# Substitutions in a minibinder against a bacterial DGC domain protein

The target was a bacterial DGC domain protein.

Target sequence: MSKIKVVPCSGIGKVFGLMARESALRVTDVLASDICETACLAHIVSGDDEARAKVEGLNCISVDGCPALCAAKSIKASGGIVKAEFRVVDIMKEHRGKNAGDGTALSEEGWIITDDLADRIAAKAIEIAKEVE

Starting binder sequence: QYYYKSPDEFSLKVAKRALELYDSDEDRIIFLRGIADDYVVNVNYGKLSKEYYKNSEEAKELFKIVYKIYKKLQ

In silico complex, binder last:
Amino acid sequence: MSKIKVVPCSGIGKVFGLMARESALRVTDVLASDICETACLAHIVSGDDEARAKVEGLNCISVDGCPALCAAKSIKASGGIVKAEFRVVDIMKEHRGKNAGDGTALSEEGWIITDDLADRIAAKAIEIAKEVE
Amino acid sequence: QYYYKSPDEFSLKVAKRALELYDSDEDRIIFLRGIADDYVVNVNYGKLSKEYYKNSEEAKELFKIVYKIYKKLQ
């Protein structure tokens, strides 16, 4: 089975973008590294055939920091199958009043929330992998 | 690797994609900024970099190029 592509949005200097990126990396490097890998959003957007081959026909998970859903839309436009969509704003609703830090450094609370998000993404990835086995 | 070739060629492709994916200027600008950020950060073509850039000035400069091209296409 091809690995599930975990694609975070790309918000350098924005705390939700950093959370999306860090959660995706924790999933692909630690929590579910045998079944997941990252794909770069800028590569997906910028290429023709080679970029399309990175996601086309493959199971993907999007992790978006903002409502524009850049990762989800870019995957779909390139022929990827978005099996799950995660938004940092949704998990922040479960952590109301917490300050996640800023776009260059997550706070202690920001790391706790990012780890929570990564756990949820990894759990979903495992479900997806079992469905396609 | 594509990230090392031409910022202008990359910017043209990204600007065209923004026009395809979004109907509003507001959403297109959000998209273009995010892609400019990602281009600056990722040194490995095709996958997410493990090392983060903290250089927001490079991302801002790339966004200016992308935005200029985007406005010309409209």

Nothing here was measured; all structures and outcomes are computed predictions.

## 1. Leu21 to Tyr, Gly34 to Asn

With Leu21 to Tyr in binder helix 1 and Gly34 to Asn in helix 2, predicted binding went up. The pose shifted, and Tyr21 rested on target Ser74 and Ala77, which leucine had only grazed. Gly34 had skimmed target Ser10, whereas Asn34 packed against target Cys9 and Cys70. Either larger side chain may have helped by filling space. Both entered the parent sequence.

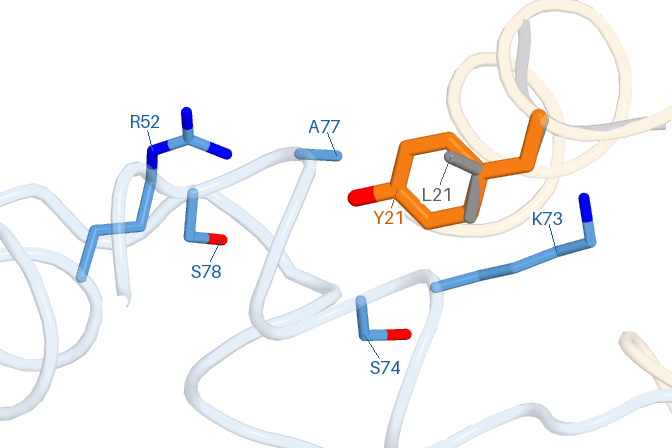
Leu21 to Tyr, with the old side chain gray, the new one orange, and target residues including Lys73, Ser74 and Ala77 blue. These views use one predicted model apiece and draw its polar contacts as dashes; the text counts only contacts that most of the models share.

## 2. Asn55 to Ala

Taken on its own, Asn55 to Ala in helix 3 was predicted to favor binding strongly. Asparagine had no lasting contact and alanine only brushed target Ile12, so the effect was probably indirect. Binder Tyr52 gained packing on that isoleucine, Asp38 a backbone hydrogen bond with target Ser10, and Lys47 a salt bridge with target Asp29. Ala55 was carried forward.

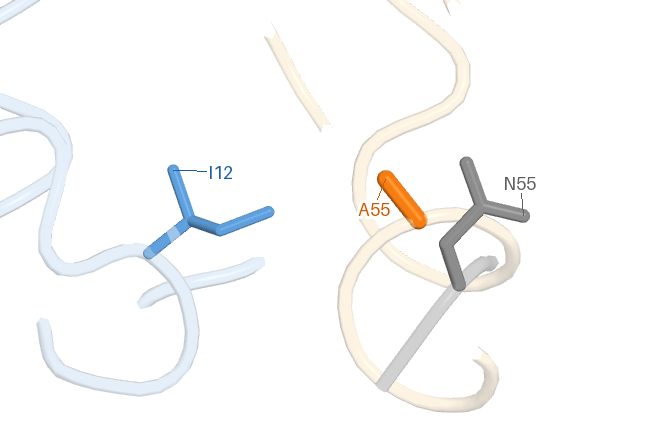
Asn55 to Ala beside target Ile12.

## 3. Phe31 to Ile, Asp38 to Trp, Tyr39 to Glu

For the variant with Phe31 to Ile, Asp38 to Trp and Tyr39 to Glu, predicted binding strength shrank sharply, and no reliable pose emerged. In the parent sequence, Phe31 had covered target Val45 and Cys70, Tyr39 had touched target Ala42, and Asp38 had hydrogen-bonded to target Ser10 and Ala42. Tryptophan probably could not replace that compact acceptor, though any of these helix 2 changes could have contributed.

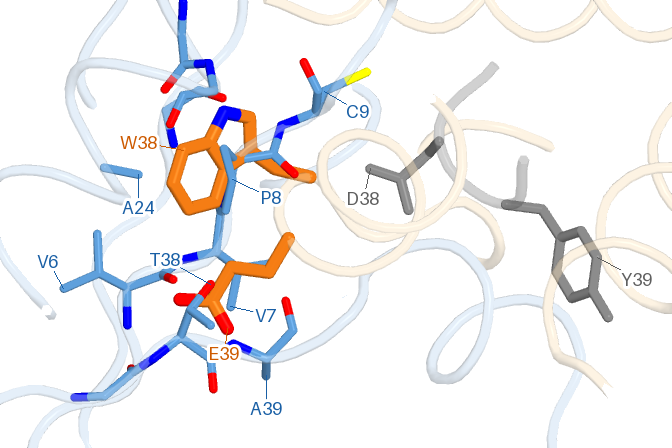
Asp38 to Trp and Tyr39 to Glu, overlaid on the parent pose near target Pro8, Cys9 and Arg21.

## 4. Asp37 to Glu, Asp38 to Asn, Lys50 to Arg

With Asp37 to Glu, Asp38 to Asn and Lys50 to Arg, modelled binding went down steeply. Glu37 reached beyond target Gly11 to Ile12 and Lys14, and loop residue Arg50 preserved the salt bridge to target Glu22. Asn38, however, lost target Ala42 and part of the hydrogen bonding to Ser10. That suggested a need for aspartate's charge, although this substitution was not isolated.

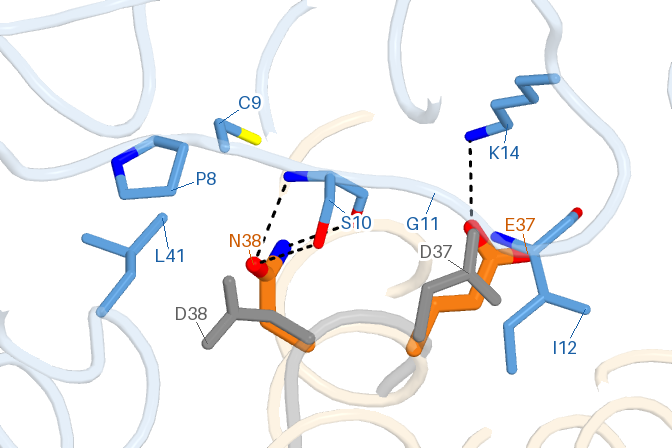
Asp38 to Asn and Asp37 to Glu with target Ser10, Ile12, Lys14 and Leu41.

## 5. Ile35 to Arg, Val41 to Asp, Ser56 to Thr

Together, Ile35 to Arg, Val41 to Asp and Ser56 to Thr were predicted to disfavor binding strongly. From helix 2, Ile35 had covered target Leu41, Ala42 and Val45; in a shifted pose, arginine kept only Val45. Binder Asp41 lost valine's packing on target Ile12 and Arg21, while position 56 lost only glancing contacts. Putting charges against nonpolar surfaces was the likely cost.

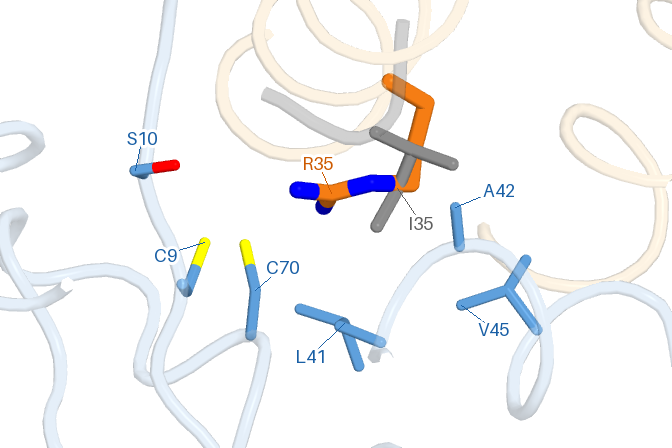
Ile35 to Arg with target Leu41, Ala42 and Val45.

## 6. Tyr21 to Val, Phe31 to Glu

For the Tyr21 to Val and Phe31 to Glu variant, computed affinity fell greatly, and the binder could not be placed with confidence. Valine was probably too short to reach target Ser74 and Ala77 as tyrosine had. Glutamate also introduced a charge where a ring had covered hydrophobic target Val45 and Cys70.

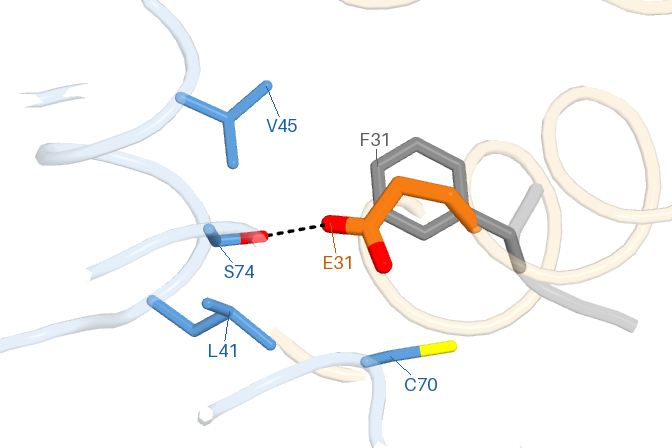
Phe31 to Glu with target Leu41, Val45, Cys70 and Ser74.

## 7. Ile35 to Ser, Asp38 to Val

With Ile35 to Ser and Asp38 to Val, predicted binding dropped sharply, leaving no dependable pose. Serine offered little to the nonpolar patch around target Leu41, and valine's side chain could not accept hydrogen bonds from target Ser10 or Ala42. Either mismatch might have sufficed.

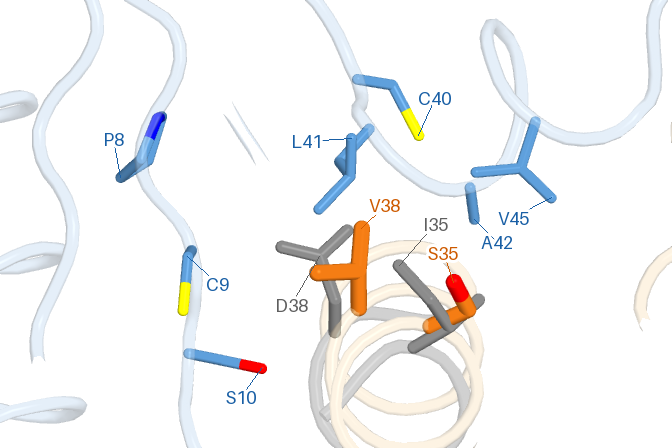
Asp38 to Val and Ile35 to Ser with target Ser10, Leu41, Ala42 and Val45.

## 8. Ile35 to Trp, Lys47 to Gln

As a pair, Ile35 to Trp and Lys47 to Gln appeared strongly unfavorable in the model. Tryptophan traded target Leu41 for Ser46 and hydrogen-bonded to target Ala42, while binder Asp38 lost packing, perhaps through crowding. In the binder loop, Gln47 gave up lysine's contacts with target Leu25 and Asp29.

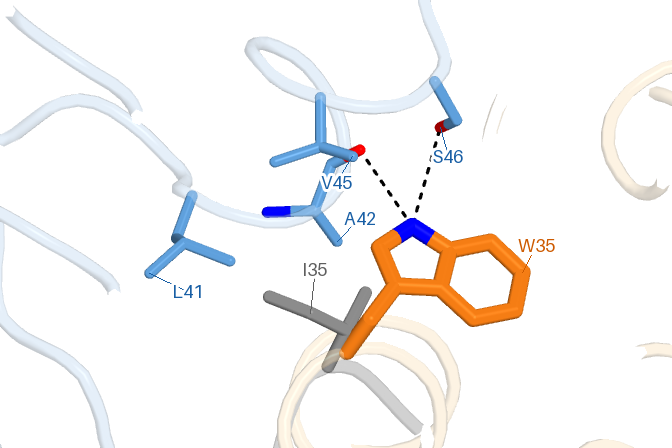
Ile35 to Trp with target Leu41, Ala42, Val45 and Ser46.

## 9. Lys13 to Met, Ile35 to Phe, Ser56 to Ile

For the variant with Lys13 to Met, Ile35 to Phe and Ser56 to Ile, expected binding strength shrank drastically, with no trustworthy pose. Methionine could not keep the helix 1 salt bridge to target Asp48, and phenylalanine may have fitted isoleucine's site poorly. Ser56 had been peripheral, but its replacement could also have mattered.

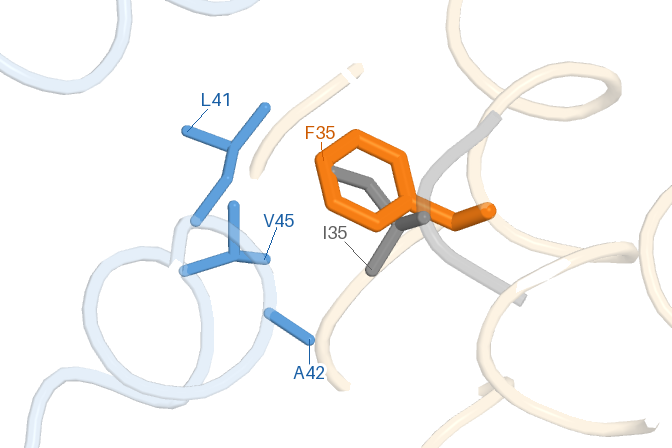
Ile35 to Phe with target Leu41, Ala42 and Val45.

## 10. Tyr21 to Leu

With Tyr21 to Leu, predicted binding went down. Leucine packed against target Lys73 but lost the backbone hydrogen bond to it, along with the contacts to target Ser74 and Ala77. This reversion showed that tyrosine contributed in its own right, probably through its longer reach.

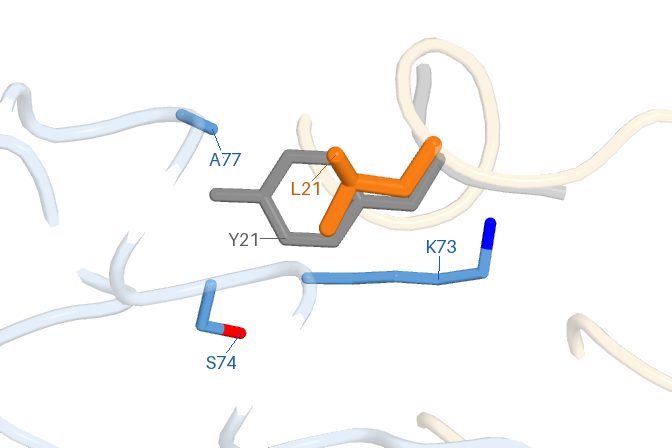
Tyr21 to Leu with target Lys73, Ser74 and Ala77.

## 11. Lys47 to Pro

Taken alone, Lys47 to Pro was predicted to disfavor binding strongly. Lysine had lain against target Leu25 and paired with Asp29, whereas proline made no persistent contact. Binder Lys50 also lost its bridge to target Glu22, and Asp38 loosened on target Ser10, suggesting a disturbance that spread beyond the loop.

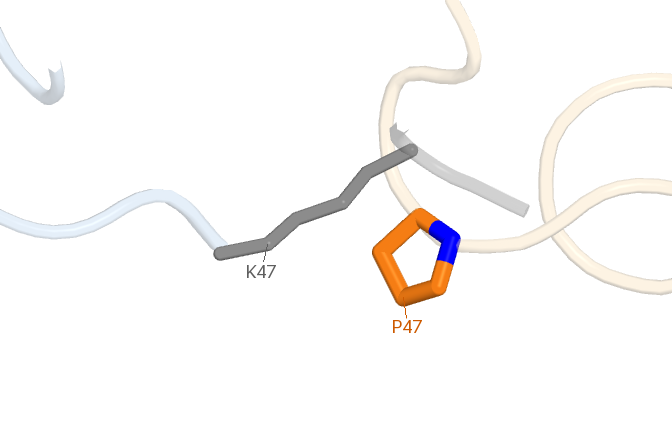
Lys47 to Pro, with the parent binder overlaid on the variant's pose.

## 12. Lys13 to Gln, Asn34 to Asp

For the Lys13 to Gln and Asn34 to Asp variant, modelled binding weakened. Both positions kept their packing, but Gln13 lost the salt bridge to target Asp48 while Asp34 gained one to target Lys14. The new bridge may not have repaid that loss or the cost of partly burying a carboxylate.

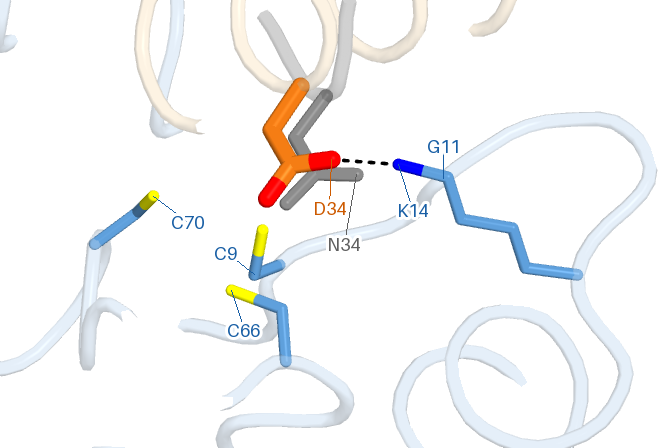
Asn34 to Asp with target Cys9, Lys14 and Cys70.

## 13. Asp8 to Glu, Asp37 to Ala, Lys47 to Pro

With Asp8 to Glu, Asp37 to Ala and Lys47 to Pro, predicted binding went up. Position 8 in helix 1 stayed off the interface, and Ala37 kept aspartate's contact with target Gly11. Pro47 left target Leu25 and Asp29, but its backbone hydrogen-bonded to target Arg21. Since proline alone had been harmful, its effect evidently depended on its companions; perhaps the smaller, neutral Ala37 suited the target loop. All three entered the parent sequence.

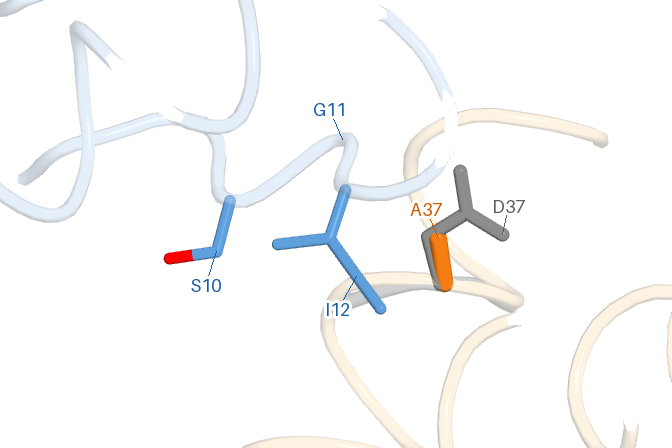
Asp37 to Ala with target Ser10, Gly11 and Ile12.

## 14. Lys13 to Gln, Arg17 to Lys, Asn34 to Pro

Together, Lys13 to Gln, Arg17 to Lys and Asn34 to Pro were predicted to disfavor binding heavily, and no convincing pose remained. Lys13 had touched target Ser46, Arg17 had hydrogen-bonded to the backbone of target Val45, and Asn34 had met target Cys9 and Cys70. Proline may have distorted helix 2, though the effects could not be separated.

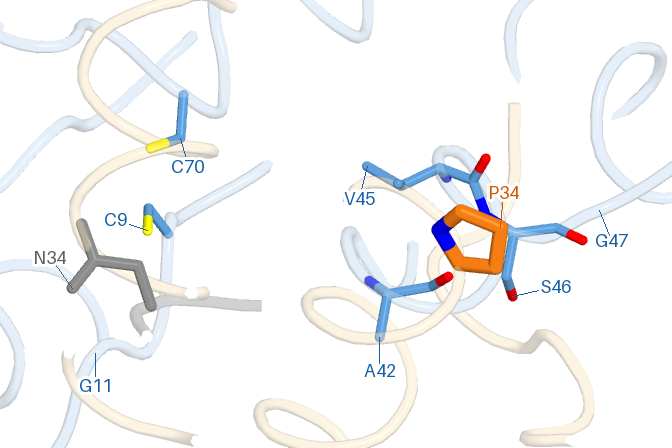
Asn34 to Pro, overlaid on the parent pose near target Cys9, Gly11 and Cys70.

## 15. Asn34 to Leu, Pro47 to Lys

For the Asn34 to Leu and Pro47 to Lys variant, computed binding strength shrank greatly. Leu34 still met target Cys9 and Cys70, and Lys47 kept the bond to target Arg21 while adding one to Thr38, so local contacts did not explain the loss. The pose shifted, however, breaking contacts of binder Phe10, Val14 and Tyr22.

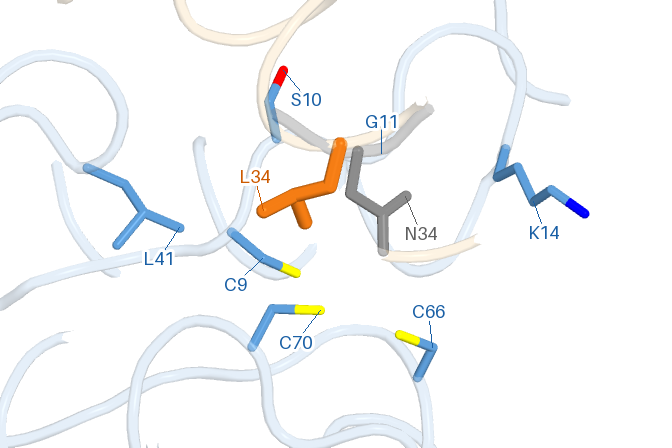
Asn34 to Leu with target Cys9, Cys66 and Cys70.

## 16. Tyr2 to Phe, Asn42 to Arg

With Tyr2 to Phe and Asn42 to Arg, predicted binding fell steeply. Near the binder's N terminus, Phe2 gained packing on target Cys40, Ala42 and His43. In helix 2, Arg42 still touched target Cys40 but lost asparagine's hydrogen bond to target Arg21. Replacing an acceptor with a positive charge beside that arginine was a plausible cause.

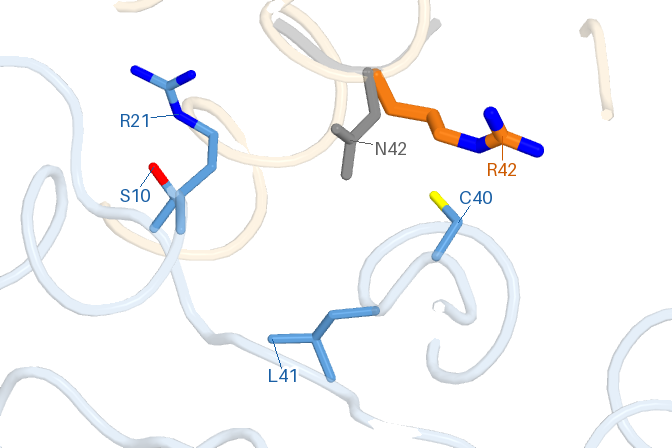
Asn42 to Arg with target Ser10, Arg21, Cys40 and Leu41.

## 17. Tyr3 to Glu, Tyr53 to Ala

Taken together, Tyr3 to Glu and Tyr53 to Ala appeared binding-neutral in the model. Glu3 lost tyrosine's packing on target His43 and sat near the like-charged target Asp48, while position 53 still only grazed target Thr104. Neither ring seemed essential, and the parent sequence was retained.

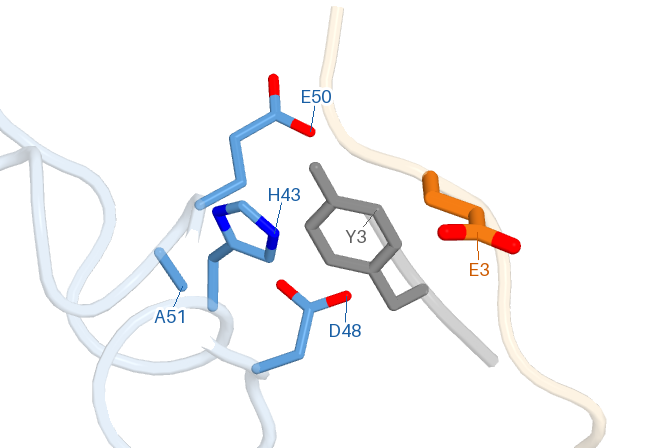
Tyr3 to Glu with target His43, Asp48, Glu50 and Ala51.

## What the predictions favor

The best design was variant 13, predicted to bind far better than the start. It carried Asp8 to Glu, Leu21 to Tyr, Gly34 to Asn, Asp37 to Ala, Lys47 to Pro and Asn55 to Ala.

Final binder sequence: QYYYKSPEEFSLKVAKRALEYYDSDEDRIIFLRNIAADYVVNVNYGPLSKEYYKASEEAKELFKIVYKIYKKLQ

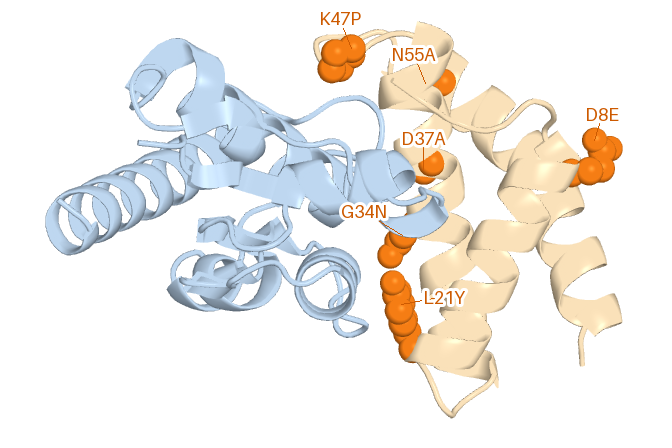
The final complex, with the target pale blue, the binder pale orange and side chains that differ from the start as orange spheres.

The predictions favor an interface centered on binder helix 2: hydrophobic Phe31 and Ile35 on the patch around target Val45, Asp38 hydrogen-bonding to target Ser10, Leu41 and Ala42, and neutral Asn34 against target Cys9 and Cys70. Target Arg21 appears to want hydrogen-bond acceptors, supplied by binder Asn42 and the backbone of the following loop. These preferences were inferred from combined substitutions; single changes directly supported an aromatic Tyr21 and a small Ala55.

The predictions disfavored variants with charged, polar or aromatic residues at binder position 35, any tested replacement of Phe31, Asn34 or Asp38, or arginine at position 42. Pro47 was unfavorable alone, and is best kept together with Glu8 and Ala37.